Biochemist: The target is the osmotically inducible protein OsmC, and the binder is an 84-residue minibinder.
Target sequence: MPTIKSVDLRHEGGMLFRADPSSRHSVSFDDRFSNQGGSPVETILAALGACSAMDVVSIAGKKRQTIEQYEVHVRGSQRDEYPQVFTEIEVTHAFVGRDLSEAAIRRCIELSATKYCPVSAMLSAGATVVHHRYQIWSLGDSPYDSQGEVITTGPYARPDILADQR
Starting binder sequence: MSKLEKLKEKKKILEERFENPPETEETRKELKGFIRRNYKFLGFSDKSYKTMIKEVDKMDDNFYTVSRYLLMVVDYLIEEEENQ

In silico complex, binder last:
Amino acid sequence: MPTIKSVDLRHEGGMLFRADPSSRHSVSFDDRFSNQGGSPVETILAALGACSAMDVVSIAGKKRQTIEQYEVHVRGSQRDEYPQVFTEIEVTHAFVGRDLSEAAIRRCIELSATKYCPVSAMLSAGATVVHHRYQIWSLGDSPYDSQGEVITTGPYARPDILADQR
Amino acid sequence: MSKLEKLKEKKKILEERFENPPETEETRKELKGFIRRNYKFLGFSDKSYKTMIKEVDKMDDNFYTVSRYLLMVVDYLIEEEENQ
Repeated sequence: MPTIKSVDLRHEGGMLFRADPSSRHSVSFDDRFSNQGGSPVETILAALGACSAMDVVSIAGKKRQTIEQYEVHVRGSQRDEYPQVFTEIEVTHAFVGRDLSEAAIRRCIELSATKYCPVSAMLSAGATVVHHRYQIWSLGDSPYDSQGEVITTGPYARPDILADQR
Repeated sequence: MSKLEKLKEKKKILEERFENPPETEETRKELKGFIRRNYKFLGFSDKSYKTMIKEVDKMDDNFYTVSRYLLMVVDYLIEEEENQ
């Protein structure tokens, strides 16, 4: 059965809007001059990062990976022509901890990007190339670090024939 | 200097110089120098050093992703030292 999500926005003067989603966690949007709320375009990046990260936390728990320090950094490049869509977004998942499995973490990110994250899927179905990358620094019985790309999605994505050989 | 004192010194540098700088060619050069001097002490492989250097050189102002990762590692190592 489909789930309905809704957001109602109210104009509060100037460029300020208050958004009231059905989840009851209000947010505000504004321009740079008054700066009393966030940028709509930056909020798309935040939604992508949060959606991806929540999938990773959920899946990692099922794979018995204890996530200790975890950050997600999202950067997007907008084209010069209107509408200034994102043409490229880079999502970097950074993990620091102990006894982290590179294979399990890469799989968590891959499953989010290809199966579970609706925000990544919606962006990639359009004009946007989305790069999903990782950084892992791990102590424990076999200390190591590793960085790289898990998968690239979108209309101009290149095949990654060696993605599983790490 | 103790390992903990060295780590706290590195943390201070990362917070003061690289967490929110103007991303210029000069600040990129400074961050690369920091990485070159410190990556082995922080437990990074030579491969990751080369990757971090390449990422700092990207024109799209991506070095915050690198500086945050370094700070995450420094914070973790400080916590480990304080708990021993």
Nothing here was measured: the structures and the binding effects all come from computation. The first mutant is p.Asn62Asp + p.Tyr69Phe + p.Tyr76Phe, three swaps on the binder's helix 4. Would it bind the target better or worse than the starting design?

Structural biologist: Better, by prediction, so it becomes the parent. Binder Tyr69 lies on target Val96, Gln135, Trp137 and Gln147, and its side chain hydrogen-bonds to the backbone of Ile136. Phe69 gives up that bond but keeps the packing and adds Ile136. Phe76 still covers Val96, Gly97, Trp137 and Leu139, while losing Glu68 and Gln69. Asp62 trades a hydrogen bond to Glu90 for an uneasy closeness of like charges. Plain aromatic rings probably suit this largely nonpolar patch, but the three swaps can't be separated.

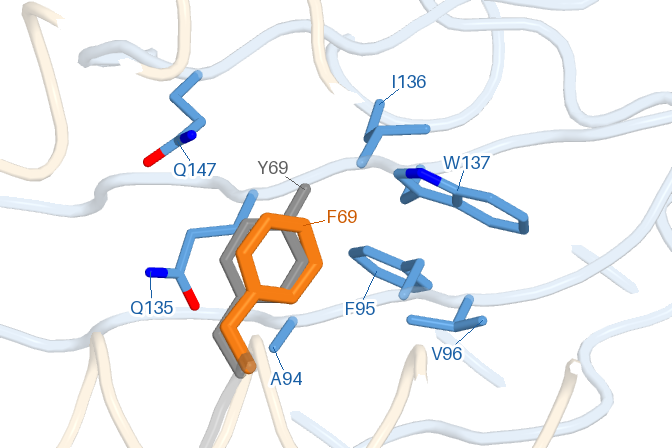
Close-up of p.Tyr69Phe, with the old side chain in gray, the new one in orange and target residues including Val96, Ile136 and Trp137 in blue. In every panel, a dashed line is a polar contact in that particular model; the text follows the consensus of the predictions, so the two can differ.

Biochemist: Next, p.Leu42Asp + p.Phe44Leu + p.Ser45Asp, at the end of helix 2 and in the loop after it. If this mutant were made, would it lose grip on the target?

Structural biologist: Yes, its grip is predicted to loosen greatly, so the parent stays. In the parent, Leu42's backbone hydrogen-bonds to target Trp137, Phe44 packs against that same tryptophan, and Ser45 hydrogen-bonds to Asp145 through both backbone and side chain. The mutant has no reliable modelled pose, so its own contacts can't be read. One likely problem is Asp45, which would bring a negative charge towards the target's Asp145.

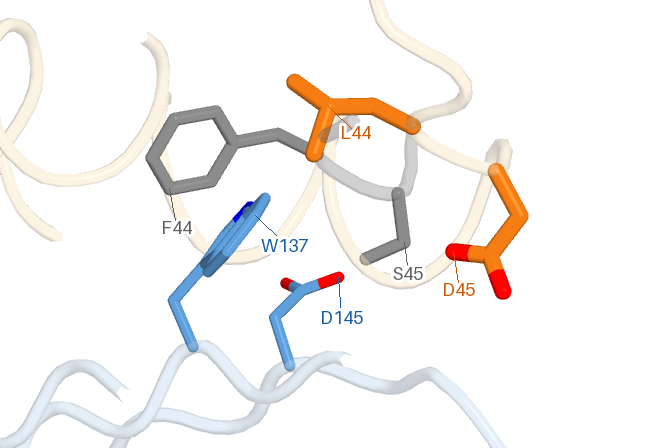
Close-up of p.Phe44Leu and p.Ser45Asp, laid onto the earlier design's pose, with target Trp137 and Asp145.

Biochemist: Does p.Phe44Tyr + p.Phe69Pro + p.Met72Tyr make this a better binder?

Structural biologist: No, a much worse one, according to the model. The parent's Phe44 sits on Trp137, Phe69 on the Val96–Trp137 patch, and Met72 on target Gln69, Tyr70, Glu71, Ala94 and Val96. None of the replacements can be placed with confidence. Proline is the plainest suspect, since it tends to disrupt a helix and position 69 lies within helix 4. The parent is unchanged.

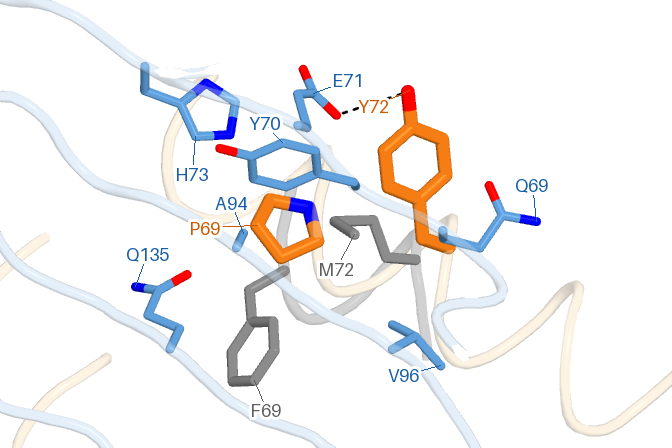
Close-up of p.Met72Tyr and p.Phe69Pro, with target residues including Tyr70, Glu71, Val96 and Gln135.

Biochemist: I'd like to know whether p.Phe44Ala + p.Asp75Leu + p.Glu80Gln tends to improve or spoil binding.

Structural biologist: It tends to spoil it, and badly, in the predictions; we keep the parent. Ala44 still touches Trp137, but the backbone hydrogen bonds from Leu42 and Gly43 to that residue disappear, as does Thr65's to Gln135. On helix 4, Gln80 keeps only a hydrogen bond where Glu80 had a salt bridge with target Arg98. Asp75 had just a marginal contact with Gln69, and Leu75 has none. Alanine may simply be too small to anchor the loop against Trp137.

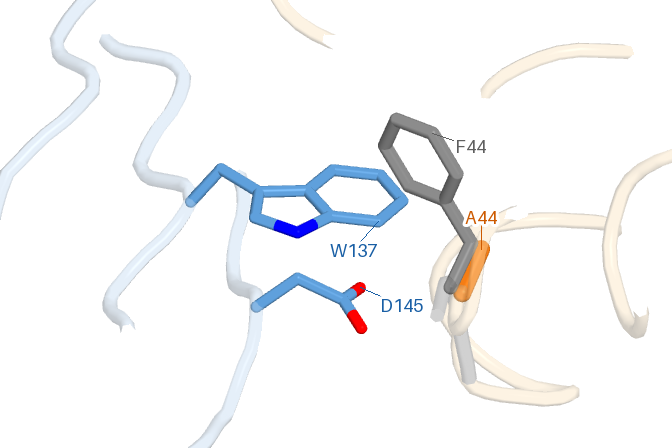
Close-up of p.Phe44Ala, with target Trp137 and Asp145.

Biochemist: Now three helix 4 positions: p.Tyr64Ala + p.Phe69Tyr + p.Val73Asn. Does this mutant have better affinity for the target than the parent?

Structural biologist: No, far poorer affinity is predicted. In the parent, Tyr64 only grazes target His73 and Arg75, Phe69 is buried in its patch, and Val73 packs on Trp137. The mutant's pose is too uncertain to show what replaces those contacts. Asn73 would set a polar group against Trp137 where a nonpolar one sat, which may be part of the trouble. The parent holds.

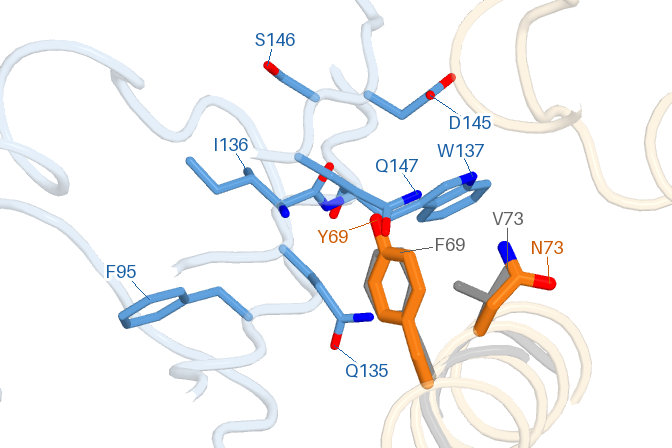
Close-up of p.Phe69Tyr and p.Val73Asn, with target residues including Gln135, Ile136 and Trp137.

Biochemist: Would p.Val66Thr + p.Met72Leu + p.Phe76Ile, also on helix 4, be considered an affinity-maturing change?

Structural biologist: No, the model has it eroding affinity severely. Leu72 keeps Glu71 and Val96 but loses Gln69, Tyr70 and Ala94, perhaps because it is less extended than methionine. Ile76 touches the same four target residues as Phe76, so the contact list doesn't show a fault there. Val66 was marginal to begin with. Backbone hydrogen bonds from Gly43 and Thr65 also go. The parent is retained.

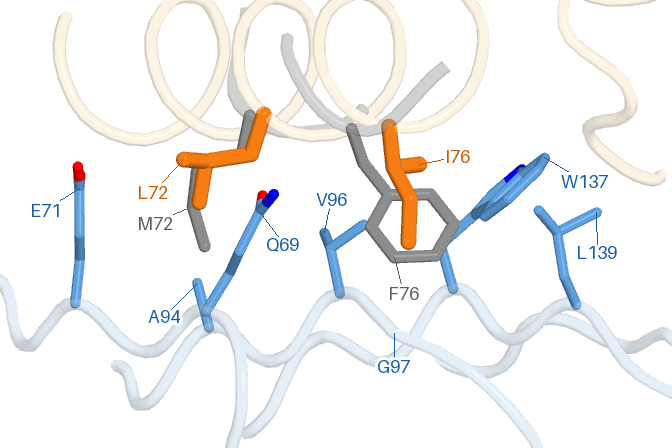
Close-up of p.Phe76Ile and p.Met72Leu, with target residues including Glu71, Val96, Trp137 and Leu139.

Biochemist: Would p.Lys58Asp + p.Met72Ser + p.Leu77Ser bind better or worse than the parent? Position 58 is on helix 3, the others on helix 4.

Structural biologist: Much worse, by prediction. Lys58 sits near target Arg133, a like-charge pairing, and Asp58 makes no steady contact at all. Ser72 only grazes Gln69, Glu71 and Val96, and Ser77 only grazes Trp137, where methionine and leucine had packed. Serine is probably too small and polar to fill either site. The parent remains in place.

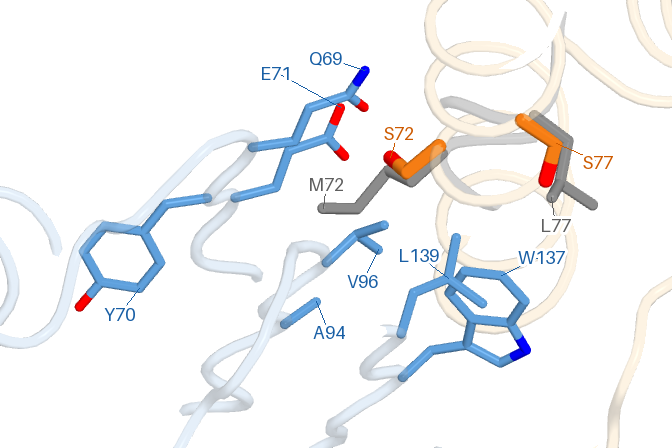
Close-up of p.Met72Ser and p.Leu77Ser, with target residues including Tyr70, Glu71, Val96 and Trp137.

Biochemist: If p.Ser48Asn + p.Met72Leu + p.Val73Leu were made, would the binder lose its grip?

Structural biologist: Yes, a large loss of grip is expected. Ser48, on helix 3, hydrogen-bonds to target Asp145 and Gln147 in the parent, while Met72 and Val73 pack on the strands. The mutant gives no dependable pose, so the contacts leave the cause open. Leu73 is bulkier than valine and may crowd Trp137. The parent carries on.

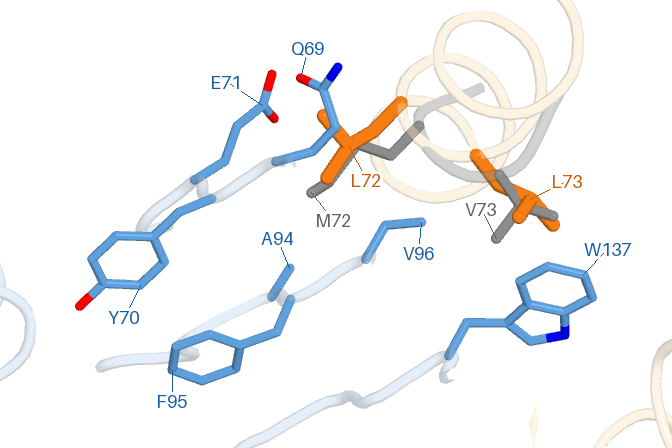
Close-up of p.Met72Leu and p.Val73Leu, with target residues including Glu71, Ala94, Val96 and Trp137.

Biochemist: Does p.Ser48Asn + p.Phe69His + p.Leu77Trp make it a better binder?

Structural biologist: No, a far worse one in the model. Asn48 hydrogen-bonds to Trp137 instead of Asp145 and Gln147, though it packs on Asp145. His69 gains a hydrogen bond to target His73 but drops Val96, Ile136 and Gln147. Trp77 leaves Trp137 for Leu139, and Leu42's backbone bond to Trp137 is lost. Histidine's more polar ring probably fits the patch less well than phenylalanine's. The parent stands.

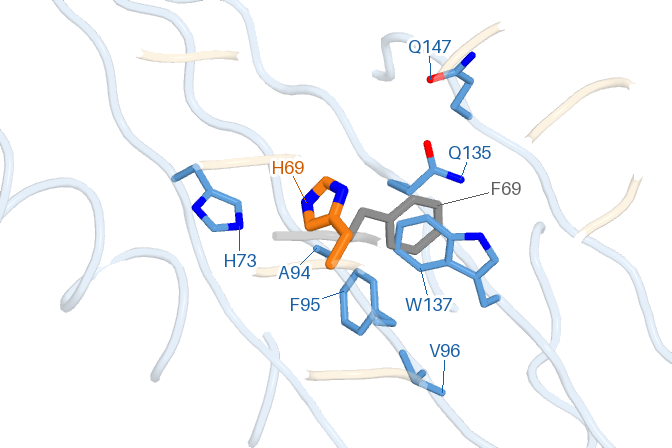
Close-up of p.Phe69His, with target residues including His73, Val96, Gln135 and Trp137.

Biochemist: Does p.Tyr64Asp + p.Thr65Gln + p.Phe69Tyr tend to improve or spoil binding?

Structural biologist: It is predicted to spoil it, plainly rather than drastically. Tyr69 recovers the side-chain hydrogen bond to Ile136's backbone, but loses packing on Val96 and Gln147. That bond may not repay the lost nonpolar contact. Gln65 still packs on target His73 and Thr92, without Thr65's backbone bond to Gln135, and Asp64 merely brushes His73. The parent is kept.

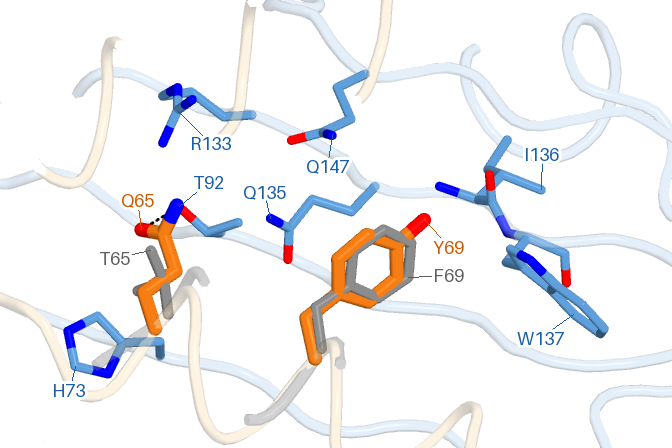
Close-up of p.Phe69Tyr and p.Thr65Gln, with target residues including His73, Thr92, Ile136 and Trp137.

Biochemist: Does p.Thr51Leu + p.Asp60Glu + p.Phe76Glu give better affinity than the parent has?

Structural biologist: No, much poorer affinity is computed. Leu51, on helix 3, packs on target Gln147 just as Thr51 did, and position 60 has no steady contact before or after. Glu76 hydrogen-bonds to Gln69 but loses Gly97, Trp137 and Leu139, and sits close to Glu68. A negative charge there likely suffers both from that neighbor and from the nonpolar surroundings. We return to the parent.

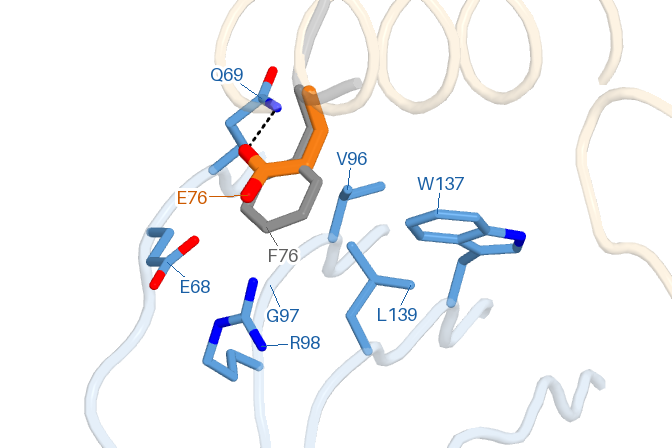
Close-up of p.Phe76Glu, with target residues including Glu68, Gln69, Val96 and Trp137.

Biochemist: Would p.Asp60Asn + p.Arg68Asp + p.Val73Tyr count as affinity-maturing?

Structural biologist: No, it is predicted to erode affinity heavily. Parent Arg68 forms a salt bridge with target Glu71 and packs on His73; Val73 packs on Trp137; Asp60 has no steady contact. The mutant's pose can't be trusted in detail. Still, Asp68 would put a negative charge where a positive one had faced Glu71, a probable source of repulsion. The parent is untouched.

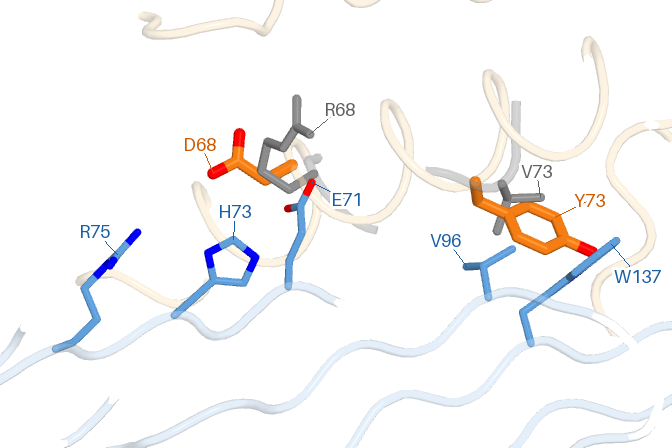
Close-up of p.Arg68Asp and p.Val73Tyr, laid onto the earlier design's pose, with target residues including Glu71, His73 and Trp137.

Biochemist: Take p.Asp46Glu + p.Met59Ser + p.Thr65Gln, on helix 3, in the loop before helix 4, and on helix 4. Better or worse than the parent?

Structural biologist: Better, by prediction, and it becomes the new parent. Gln65 keeps its packing on target His73 and hydrogen-bonds to Thr92, though Thr65's backbone bond to Gln135 goes. Asp61 now hydrogen-bonds to His73, and Tyr64 packs on it. Ser59 only skims Arg75, and position 46 touches nothing steadily. Gln65's longer polar side chain may help, but the gain belongs to the trio. The same swap also appeared in the weaker mutant with Asp64 and Tyr69, so its effect may depend on its companions.

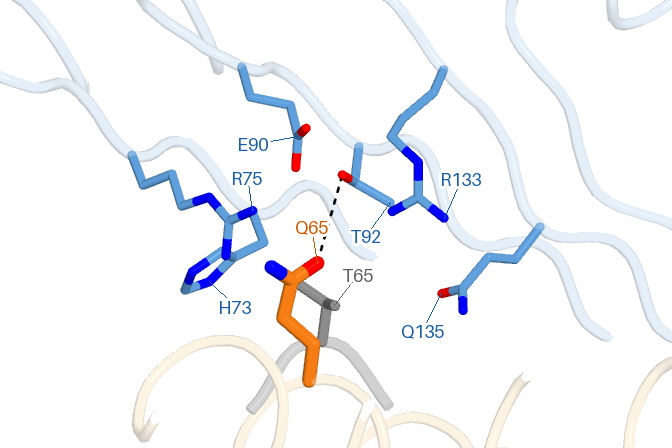
Close-up of p.Thr65Gln, with target residues including His73, Arg75, Thr92 and Gln135.

Biochemist: From that new parent, if p.Leu42Phe + p.Ser45Asp + p.Arg68Ile were made, would it lose grip?

Structural biologist: Yes, and by a wide margin in the model. Phe42 keeps the backbone bond to Trp137, but Gly43's is lost. Asp45 keeps its backbone bond to target Asp145, yet its side chain now sets like charge against like. Ile68 barely meets Glu71, where arginine had a salt bridge. Unfavorable charge changes at 45 and 68 are the likeliest reason. The parent with Gln65 stays.

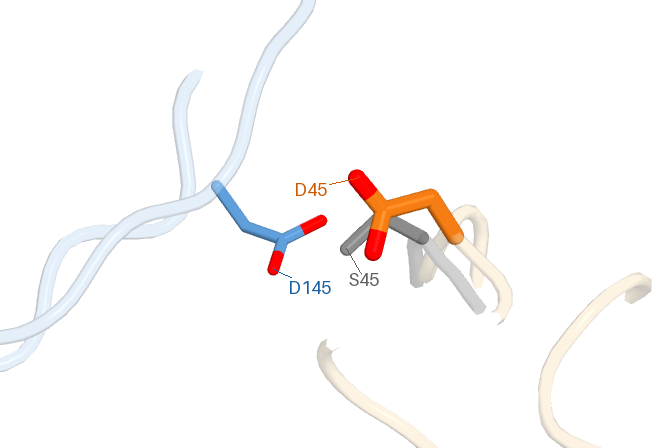
Close-up of p.Ser45Asp, with target Asp145.

Biochemist: Does p.Asp61Tyr + p.Phe69His + p.Leu77Glu, all on helix 4, make a better binder?

Structural biologist: No, a far worse one is predicted. Asp61's salt bridge with target Arg75 and hydrogen bond to His73 are gone; Tyr61 instead packs on Arg75 and hydrogen-bonds to Val74's backbone. His69 keeps only Gln135 from Phe69's broad patch. Glu77 still packs on Trp137, though a charge is probably a poor match there. The parent remains.

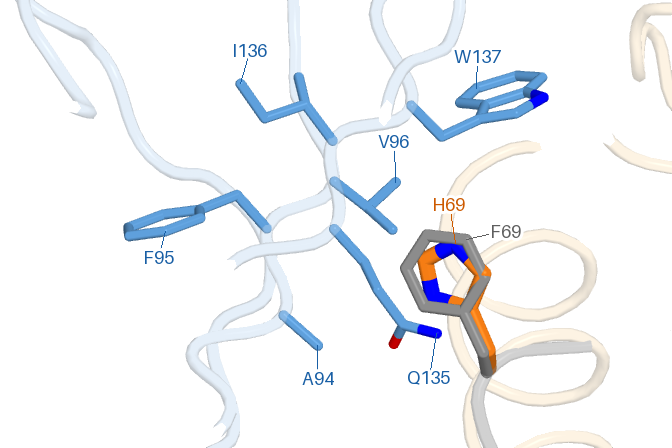
Close-up of p.Phe69His, with target residues including Ala94, Val96, Gln135 and Trp137.

Biochemist: And p.Gln65Glu + p.Arg68Ile + p.Leu77Lys: does it tend to improve or spoil binding?

Structural biologist: It tends to spoil it, severely, in the predictions. Glu65 exchanges the hydrogen bond to target Thr92 for a salt bridge with Arg75. Ile68 packs on His73 but cannot pair with Glu71. Lys77 still packs on Trp137, while Asp61 and Tyr64 lose their contacts with His73. Losing Arg68's charge opposite Glu71 is a reasonable suspect. The parent isn't replaced.

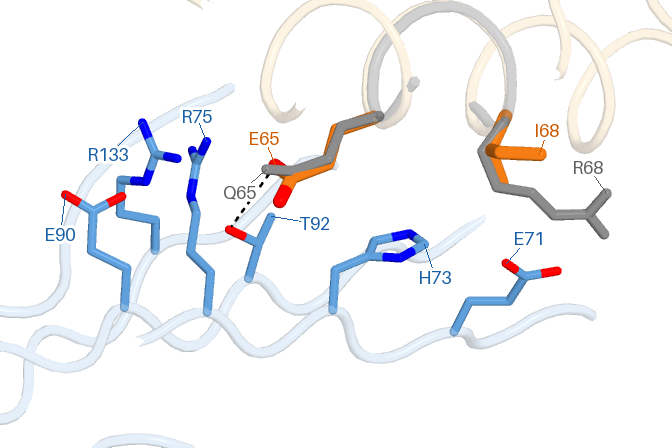
Close-up of p.Gln65Glu and p.Arg68Ile, with target residues including Glu71, His73, Arg75 and Thr92.

Biochemist: So which design finishes best?

Structural biologist: The p.Asp46Glu + p.Met59Ser + p.Thr65Gln mutant, which also carries Asp62, Phe69 and Phe76. It is predicted to bind far better than the starting design.
Final binder sequence: MSKLEKLKEKKKILEERFENPPETEETRKELKGFIRRNYKFLGFSEKSYKTMIKEVDKSDDDFYQVSRFLLMVVDFLIEEEENQ

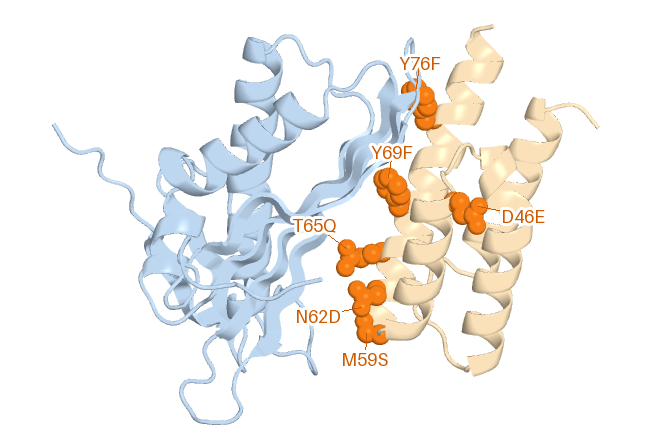
The whole final complex, with the target in pale blue, the binder in pale orange and the side chains that differ from the start as orange spheres.

Biochemist: What does this target want from a binder?

Structural biologist: Above all, the predictions favor a nonpolar face on helix 4 against the target's Val96, Trp137 and Leu139 region. That means phenylalanine at 69 and 76, methionine at 72, valine at 73 and leucine at 77. Polar or charged replacements there all came in losing mutants, but so did some nonpolar ones, so shape seems to matter too. Phe44 adds to the hold on Trp137, beside backbone bonds from 42 and 43.

Around that face, charge and polarity should match. The predictions favor arginine at 68 opposite Glu71, aspartate at 61 opposite Arg75 and glutamate at 80 opposite Arg98. They also favor serine at 45 and 48 near Asp145, and glutamine at 65 near His73 and Thr92. Avoid a negative charge at 45 or 68, and proline at 69. Since every swap was tested in company, these are leanings for each position, not isolated effects.